Biochemist: The target is the major exported protein from Pseudomonadota: MSSDYFAKITKADGESKKEGHVNEIEVLSWSWGVSNASSAGVGGGAGKGKATPSELTFMHNYDKASPVLASFCAKGTHIDEVKLTARKSGDGQEDYLIITMNGAFITSTQFSGGGGGDMVESVSCAFKKIKIEYKLQDDKGKLSAGPEMTWDLEANKVT

The starting design is a 66-residue minibinder: QSPLQEAAQLARRNLAGVRAAAPYLEPEDARLIREFFEEFLRALREEMAREARKRGEDPAEVLAGQ

The two are predicted to dock like this:
Amino acid sequence: MSSDYFAKITKADGESKKEGHVNEIEVLSWSWGVSNASSAGVGGGAGKGKATPSELTFMHNYDKASPVLASFCAKGTHIDEVKLTARKSGDGQEDYLIITMNGAFITSTQFSGGGGGDMVESVSCAFKKIKIEYKLQDDKGKLSAGPEMTWDLEANKVT
Amino acid sequence: QSPLQEAAQLARRNLAGVRAAAPYLEPEDARLIREFFEEFLRALREEMAREARKRGEDPAEVLAGQ
């Protein structure tokens, strides 16, 4: 079984033509997680860090969003929302994983080419709030509410 | 490896991460993050078992190490 991944980034359209995700970025892979405070940079003093969510990193084939994301990175542009979704491959499939980041900005872009036309770009996003929703599937593939969490970095609170 | 296995690996990494980060989090926050990834992993394992049964495979063998 395969999944489709998409990233919808305010004012940075990709090239997806897939139903329900037209003009989104088609994502090849992504990662996110919780890291301990020792790696978060304790700019105020040693040993005083706190745990924070990592930035979200994704990879995609270079597309028309790529120069826009590079500009956002260079300028430190505020991005209202970055939404990453996963669904089973195929038209009409519903999203089973939804990651919503608000108050975001692009912290890095990096792309490489290896000949043969395959250019891949890696993008990292920081944010002020992240919400993760996983939808439960029944035996017929119908989705219903499942576990979710929201981490608000400005409020320093998880719900 | 399948998308479900990748997601399960992510969930397991995050459970280890929140354990390591717990001293630097409010206890309620650490609990909520842990509970989310525990439920996420449980749901992923149920889906992997369902997929294994559809293929005629033993769910216990498919879930080993997940």

How does it sit on the target?

Structural biologist: Mainly through its second helix. Binder I33 and F36 lie around target M149, F37 meets target W32, and F40, A43 and L44 gather at target Y134. From the first helix, L10 touches target W30 and N14 hydrogen-bonds to the target backbone. All structures and effects here are computed from predicted interfaces, not measured. Each mutation goes into the template, meaning the best design so far.

Biochemist: I'm thinking about A to M at position 21. Worth it?

Structural biologist: Probably not; binding is predicted to fall. This first-helix alanine grazes target V34, S35, N36 and A51. With methionine the binder has no reliable placement, perhaps because there is little room.

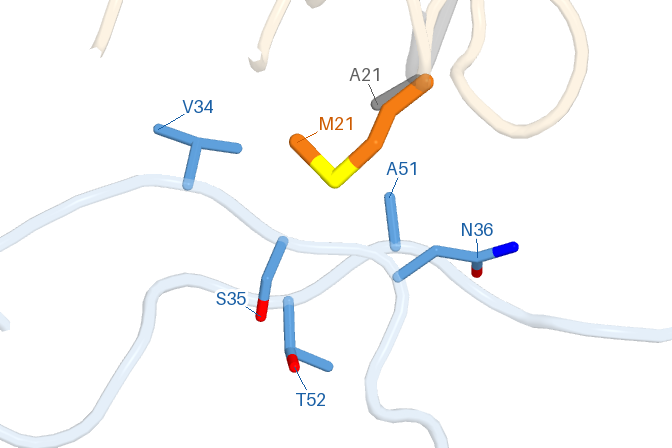
A to M at position 21 near target V34, S35, N36 and A51, with the old side chain gray, the new one orange and target residues blue. Dashes in these pictures mark polar contacts in a single prediction; only those that persist from model to model count as bonds in the text.

Biochemist: Would F to D at position 37 hurt how the binder sticks?

Structural biologist: Yes, it's predicted to hurt. Phenylalanine rests against target W32, while aspartate leaves the binding arrangement uncertain. A small charged group is probably a poor partner for that broad ring.

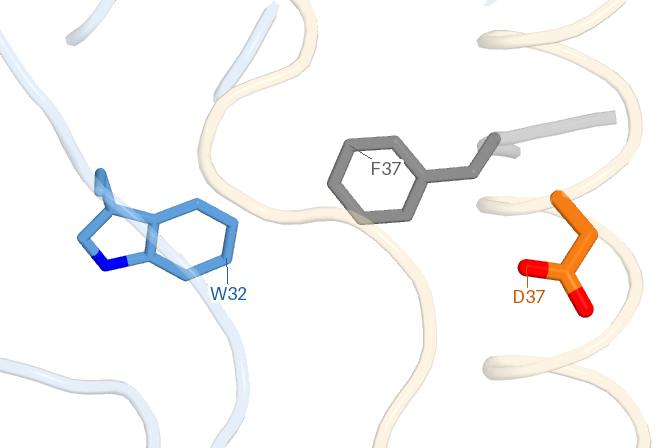
F to D at position 37, overlaid on the template's pose beside target W32.

Biochemist: Which direction does binding move with V to R at position 62?

Structural biologist: Downward, in the prediction. This third-helix valine has no consistent target contact, yet the arginine design cannot be placed confidently. The contacts don't explain why.

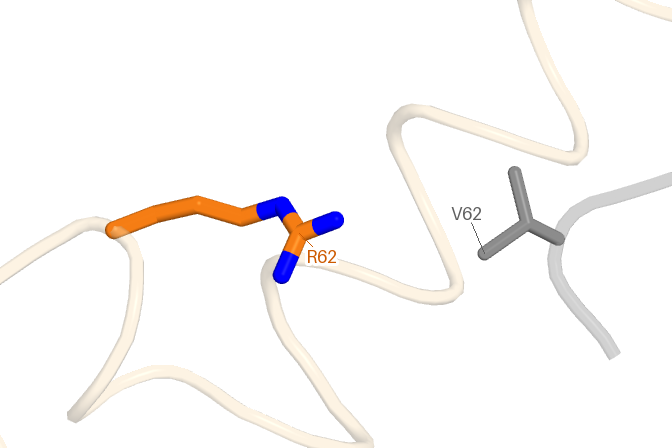
V to R at position 62, overlaid on the template's pose, with no target residue nearby.

Biochemist: Is L to Y at position 44 worth making?

Structural biologist: Probably not; weaker binding is expected. Leucine lies against target Y134, and tyrosine yields no dependable complex. Its larger, rigid ring may crowd the site.

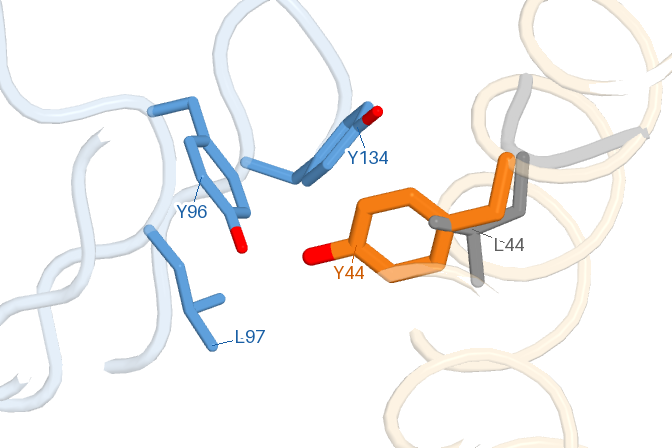
L to Y at position 44, overlaid on the template's pose near target Y96, L97 and Y134.

Biochemist: Would Y to H at position 24 hurt?

Structural biologist: No, no real effect is predicted. This loop tyrosine touches target A37, K50 and A51, whereas histidine touches G49 and K50. The target loop seems to accept either ring, and the template keeps tyrosine.

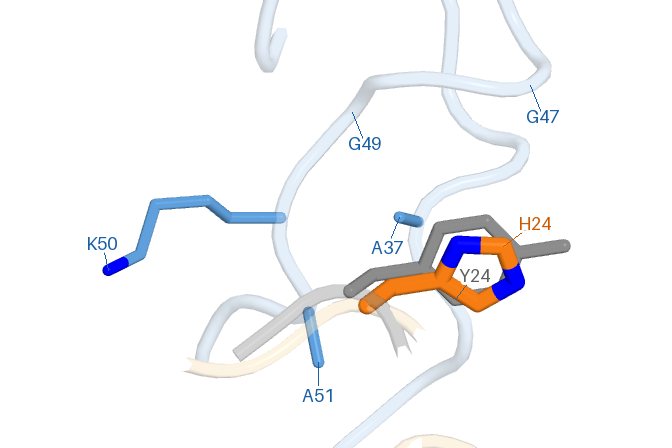
Y to H at position 24 with target A37, G49, K50 and A51.

Biochemist: Which way does binding go with L to V at position 44?

Structural biologist: Upward, by prediction, so V44 enters the template. Both residues touch target Y134, so the contacts alone don't explain the gain. Together with the tyrosine result, it suggests that a compact hydrophobic group fits more comfortably.

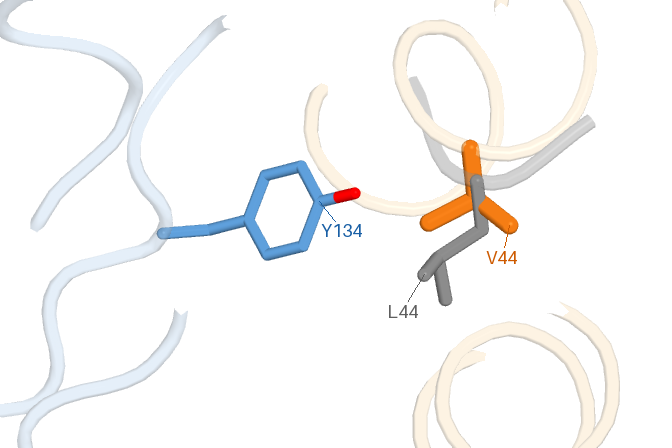
L to V at position 44 beside target Y134.

Biochemist: What about A to G at position 43? Worthwhile?

Structural biologist: Probably not; binding is predicted to fall sharply. Alanine's methyl group sits on target Y134, and without it the binder's placement is uncertain. Glycine may also loosen the second helix.

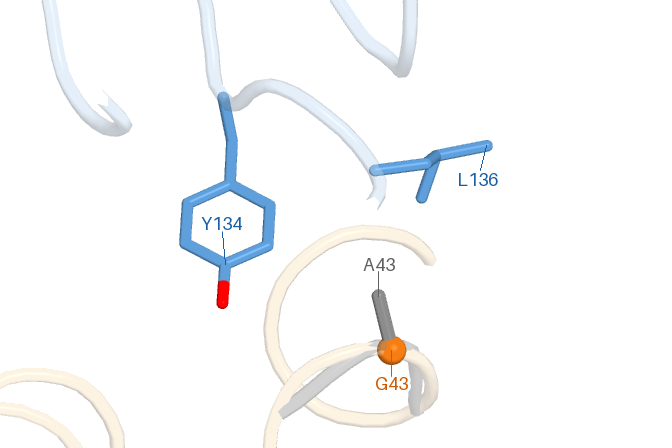
A to G at position 43, overlaid on the template's pose near target Y134 and L136.

Biochemist: Would A to T at position 21 hurt?

Structural biologist: Yes, it's predicted to hurt badly. Alanine's light contact with target V34 through N36 and A51 gives way to an unreliable complex. Since methionine also loses, this spot probably needs a very small side chain.

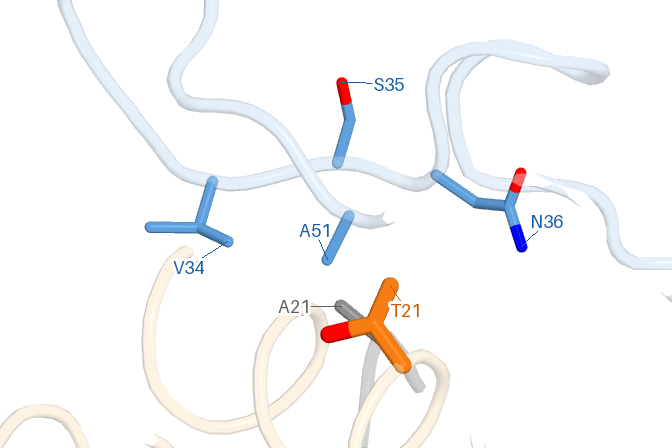
A to T at position 21 with target V34, S35, N36 and A51.

Biochemist: Where does binding move with D to N at position 29?

Structural biologist: Far upward in the prediction, and N29 joins the template. Aspartate, early in the second helix, touches target V158 and hydrogen-bonds to its backbone. Asparagine keeps both contacts, adds hydrogen bonds to the backbone and side chain of target N156, and leans on K157. Its amide can donate hydrogen bonds as well as accept them, which probably allows the richer network.

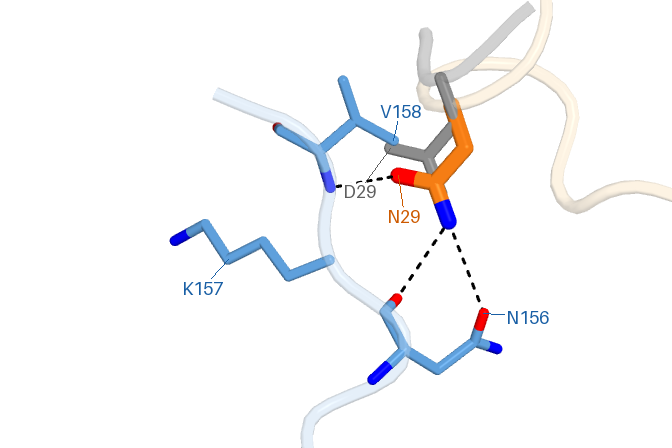
D to N at position 29 with target N156, K157 and V158.

Biochemist: Is A to E at position 20 worth it?

Structural biologist: Not for binding; no change is expected. This first-helix alanine makes no lasting contact, and glutamate only brushes target N36, probably staying mostly in water. Alanine stays.

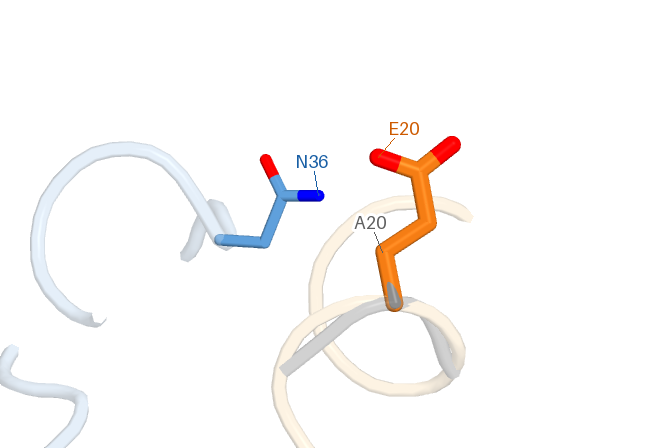
A to E at position 20 near target N36.

Biochemist: Would I to M at position 33 hurt?

Structural biologist: Yes, a large loss is predicted. Isoleucine nestles among target M149, W151 and V158. Methionine keeps W151 and reaches target V34 but loses the other two. Both are hydrophobic, so the branched shape seems to matter.

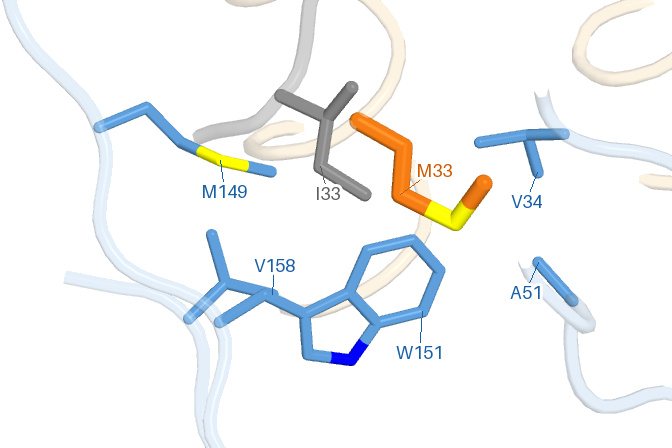
I to M at position 33 with target V34, M149, W151 and V158.

Biochemist: Which direction with E to K at position 6?

Structural biologist: Downward, as modelled. This first-helix glutamate hydrogen-bonds to target Y5, which lysine merely skims. The lost bond or the reversed charge could be responsible.

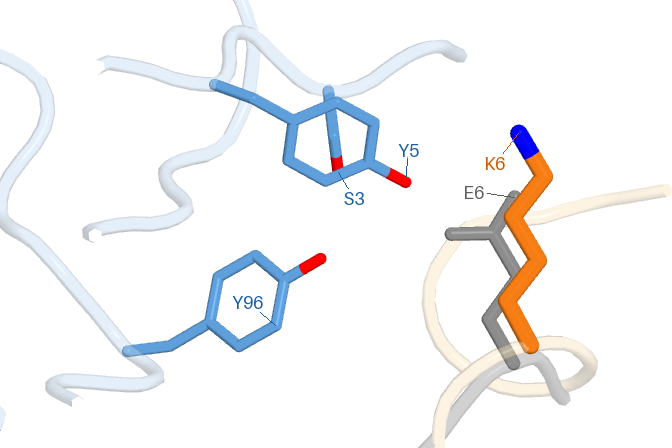
E to K at position 6 with target S3, Y5 and Y96.

Biochemist: I'm considering P to E at position 3. Worth it?

Structural biologist: Not for binding, which is predicted to hold level. At the start of the first helix, proline touches target M1, S2, K88 and Y96. Glutamate retains all but S2, apparently enough. The template keeps proline.

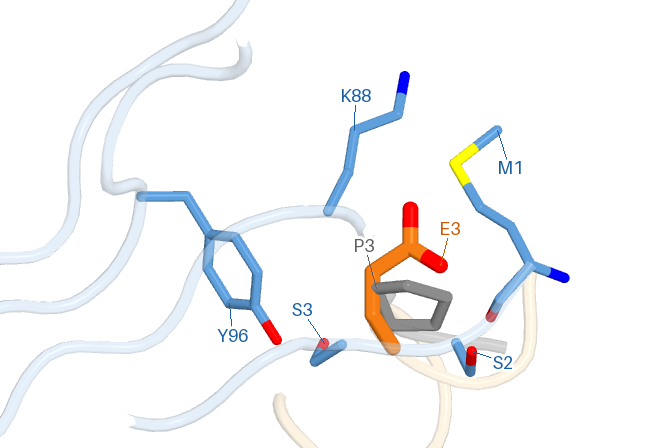
P to E at position 3 with target M1, S2, K88 and Y96.

Biochemist: Would A to V at position 7 hurt?

Structural biologist: No, the prediction shows no real effect, so alanine stays. It grazes target Y134 from the first helix, while valine settles against target L97. Binder L4 and N14 gain contacts with target Y96 and W32, respectively, but binder P3 loses target M1, K88 and Y96. These shifts may cancel.

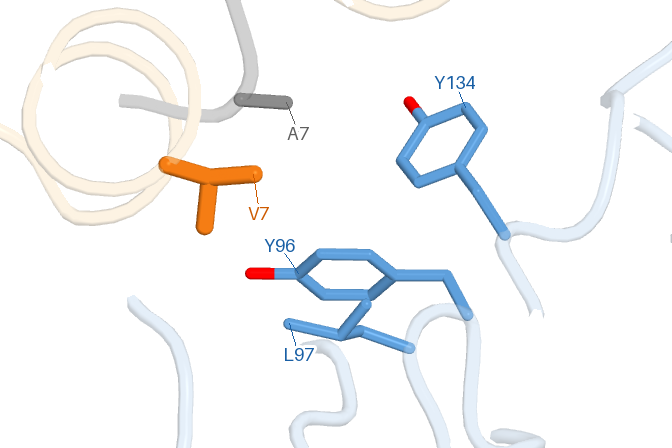
A to V at position 7 with target Y96, L97 and Y134.

Biochemist: Which way does binding move with E to V at position 47?

Structural biologist: Steeply downward, by prediction. In the template, this second-helix glutamate lies against target Y134 and hydrogen-bonds to it and to the backbone of target Q137. Valine only touches Q137. Its side chain cannot form those bonds, which likely explains the loss.

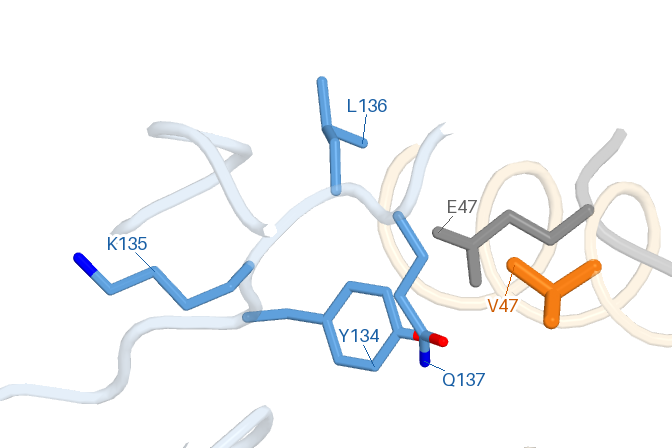
E to V at position 47 with target Y134 through Q137.

Biochemist: Is E to I at position 6 worth making?

Structural biologist: Not for binding; no change is expected, and glutamate stays. Isoleucine gives up the hydrogen bond and scarcely reaches target Y5, just like lysine. The bond therefore looks dispensable, and lysine's penalty may come from its positive charge.

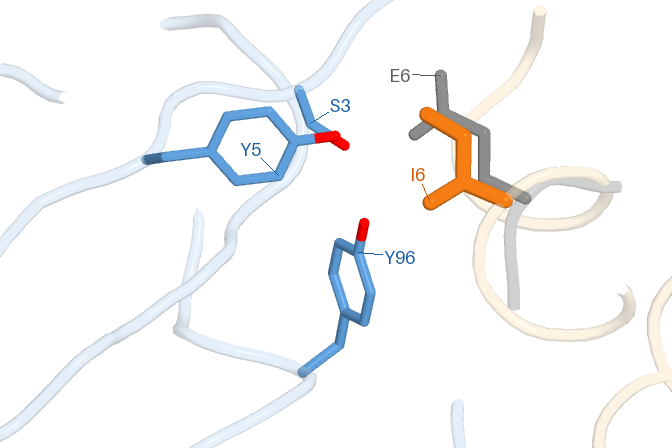
E to I at position 6 with target S3, Y5 and Y96.

Biochemist: Would F to M at position 36 hurt?

Structural biologist: Yes, it's predicted to hurt a great deal. Phenylalanine spans target I132, P147, E148 and M149, while the methionine design finds no convincing fit. A flexible chain probably cannot cover that patch as a flat ring does.

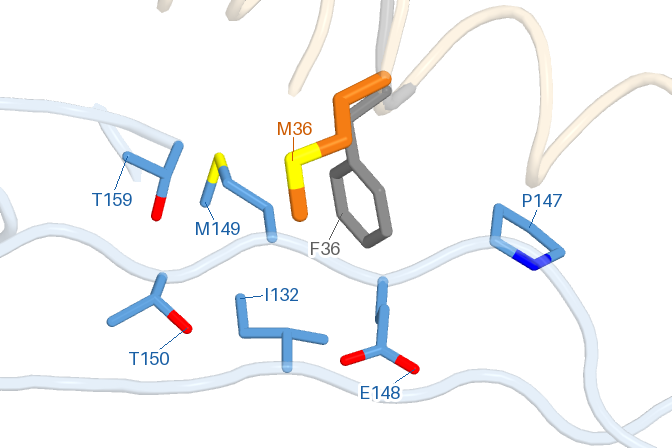
F to M at position 36, overlaid on the template's pose near target I132, P147, E148 and M149.

Biochemist: Where does binding go with L to F at position 10?

Structural biologist: Upward in the prediction, so the template takes F10. Leucine contacts target W30 and L97; phenylalanine contacts W30 and W32. An aromatic ring plausibly suits this pair of tryptophans better.

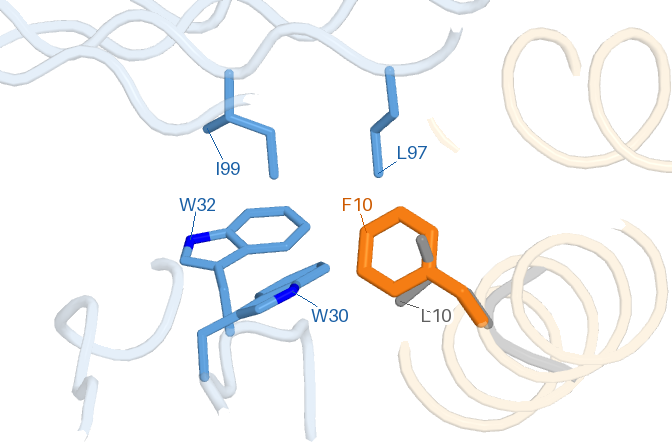
L to F at position 10 with target W30, W32 and L97.

Biochemist: And N to L at position 14, is that worth it?

Structural biologist: Probably not; binding is predicted to drop. Asparagine hydrogen-bonds to the backbone of target V34. Leucine instead rests on target W32 and G33, and binder F37 loses its contact with W32. Either loss could contribute.

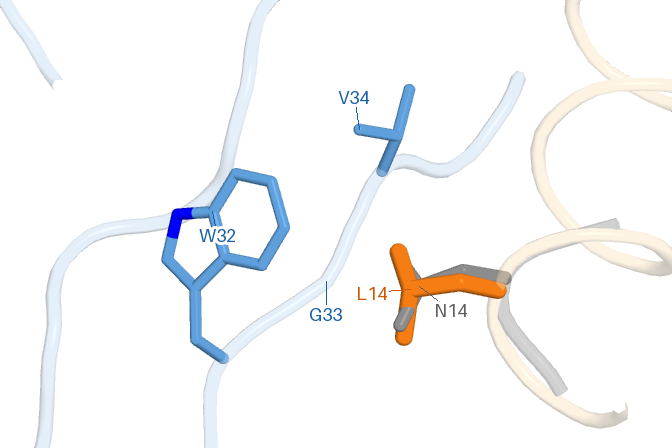
N to L at position 14 with target W32, G33 and V34.

Biochemist: Which design comes out best overall?

Structural biologist: The one combining L to V at position 44, D to N at position 29 and L to F at position 10. It has a confidently modelled interface and is predicted to bind far better than the start: QSPLQEAAQFARRNLAGVRAAAPYLEPENARLIREFFEEFLRAVREEMAREARKRGEDPAEVLAGQ

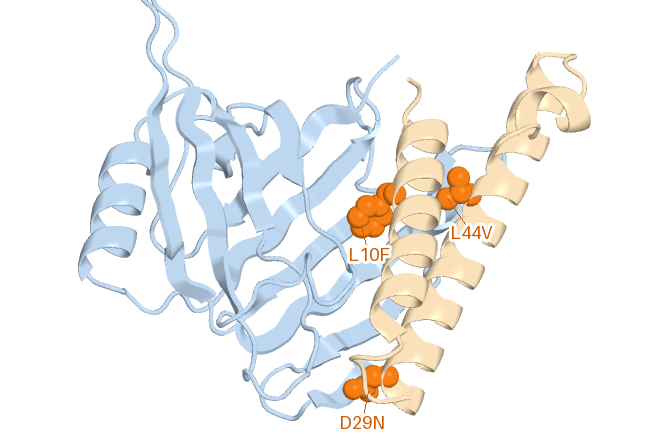
The final complex, with the target pale blue, the binder pale orange and side chains that differ from the start as orange spheres.

Biochemist: So what does this target want from a binder?

Structural biologist: The predictions favor closely fitted hydrophobic groups. On the binder, that means aromatic rings at positions 10 and 37 for the target's W30 and W32 patch, phenylalanine at 36 and branched isoleucine at 33 around target M149, and compact A43 and V44 against target Y134.

They also favor polar side chains that reach the target backbone: binder N29 to N156 and V158, N14 to V34, and E47 to Q137. Binder positions 3, 7, 20 and 24 look more forgiving, though each judgment rests on one substitution.

The predictions argue against anything larger than alanine at 21, aspartate at 37, glycine at 43, tyrosine at 44, methionine at 33 or 36, hydrophobic replacements at 14 or 47, and lysine at 6. Arginine at 62 is also disfavored, even though it sits away from the interface.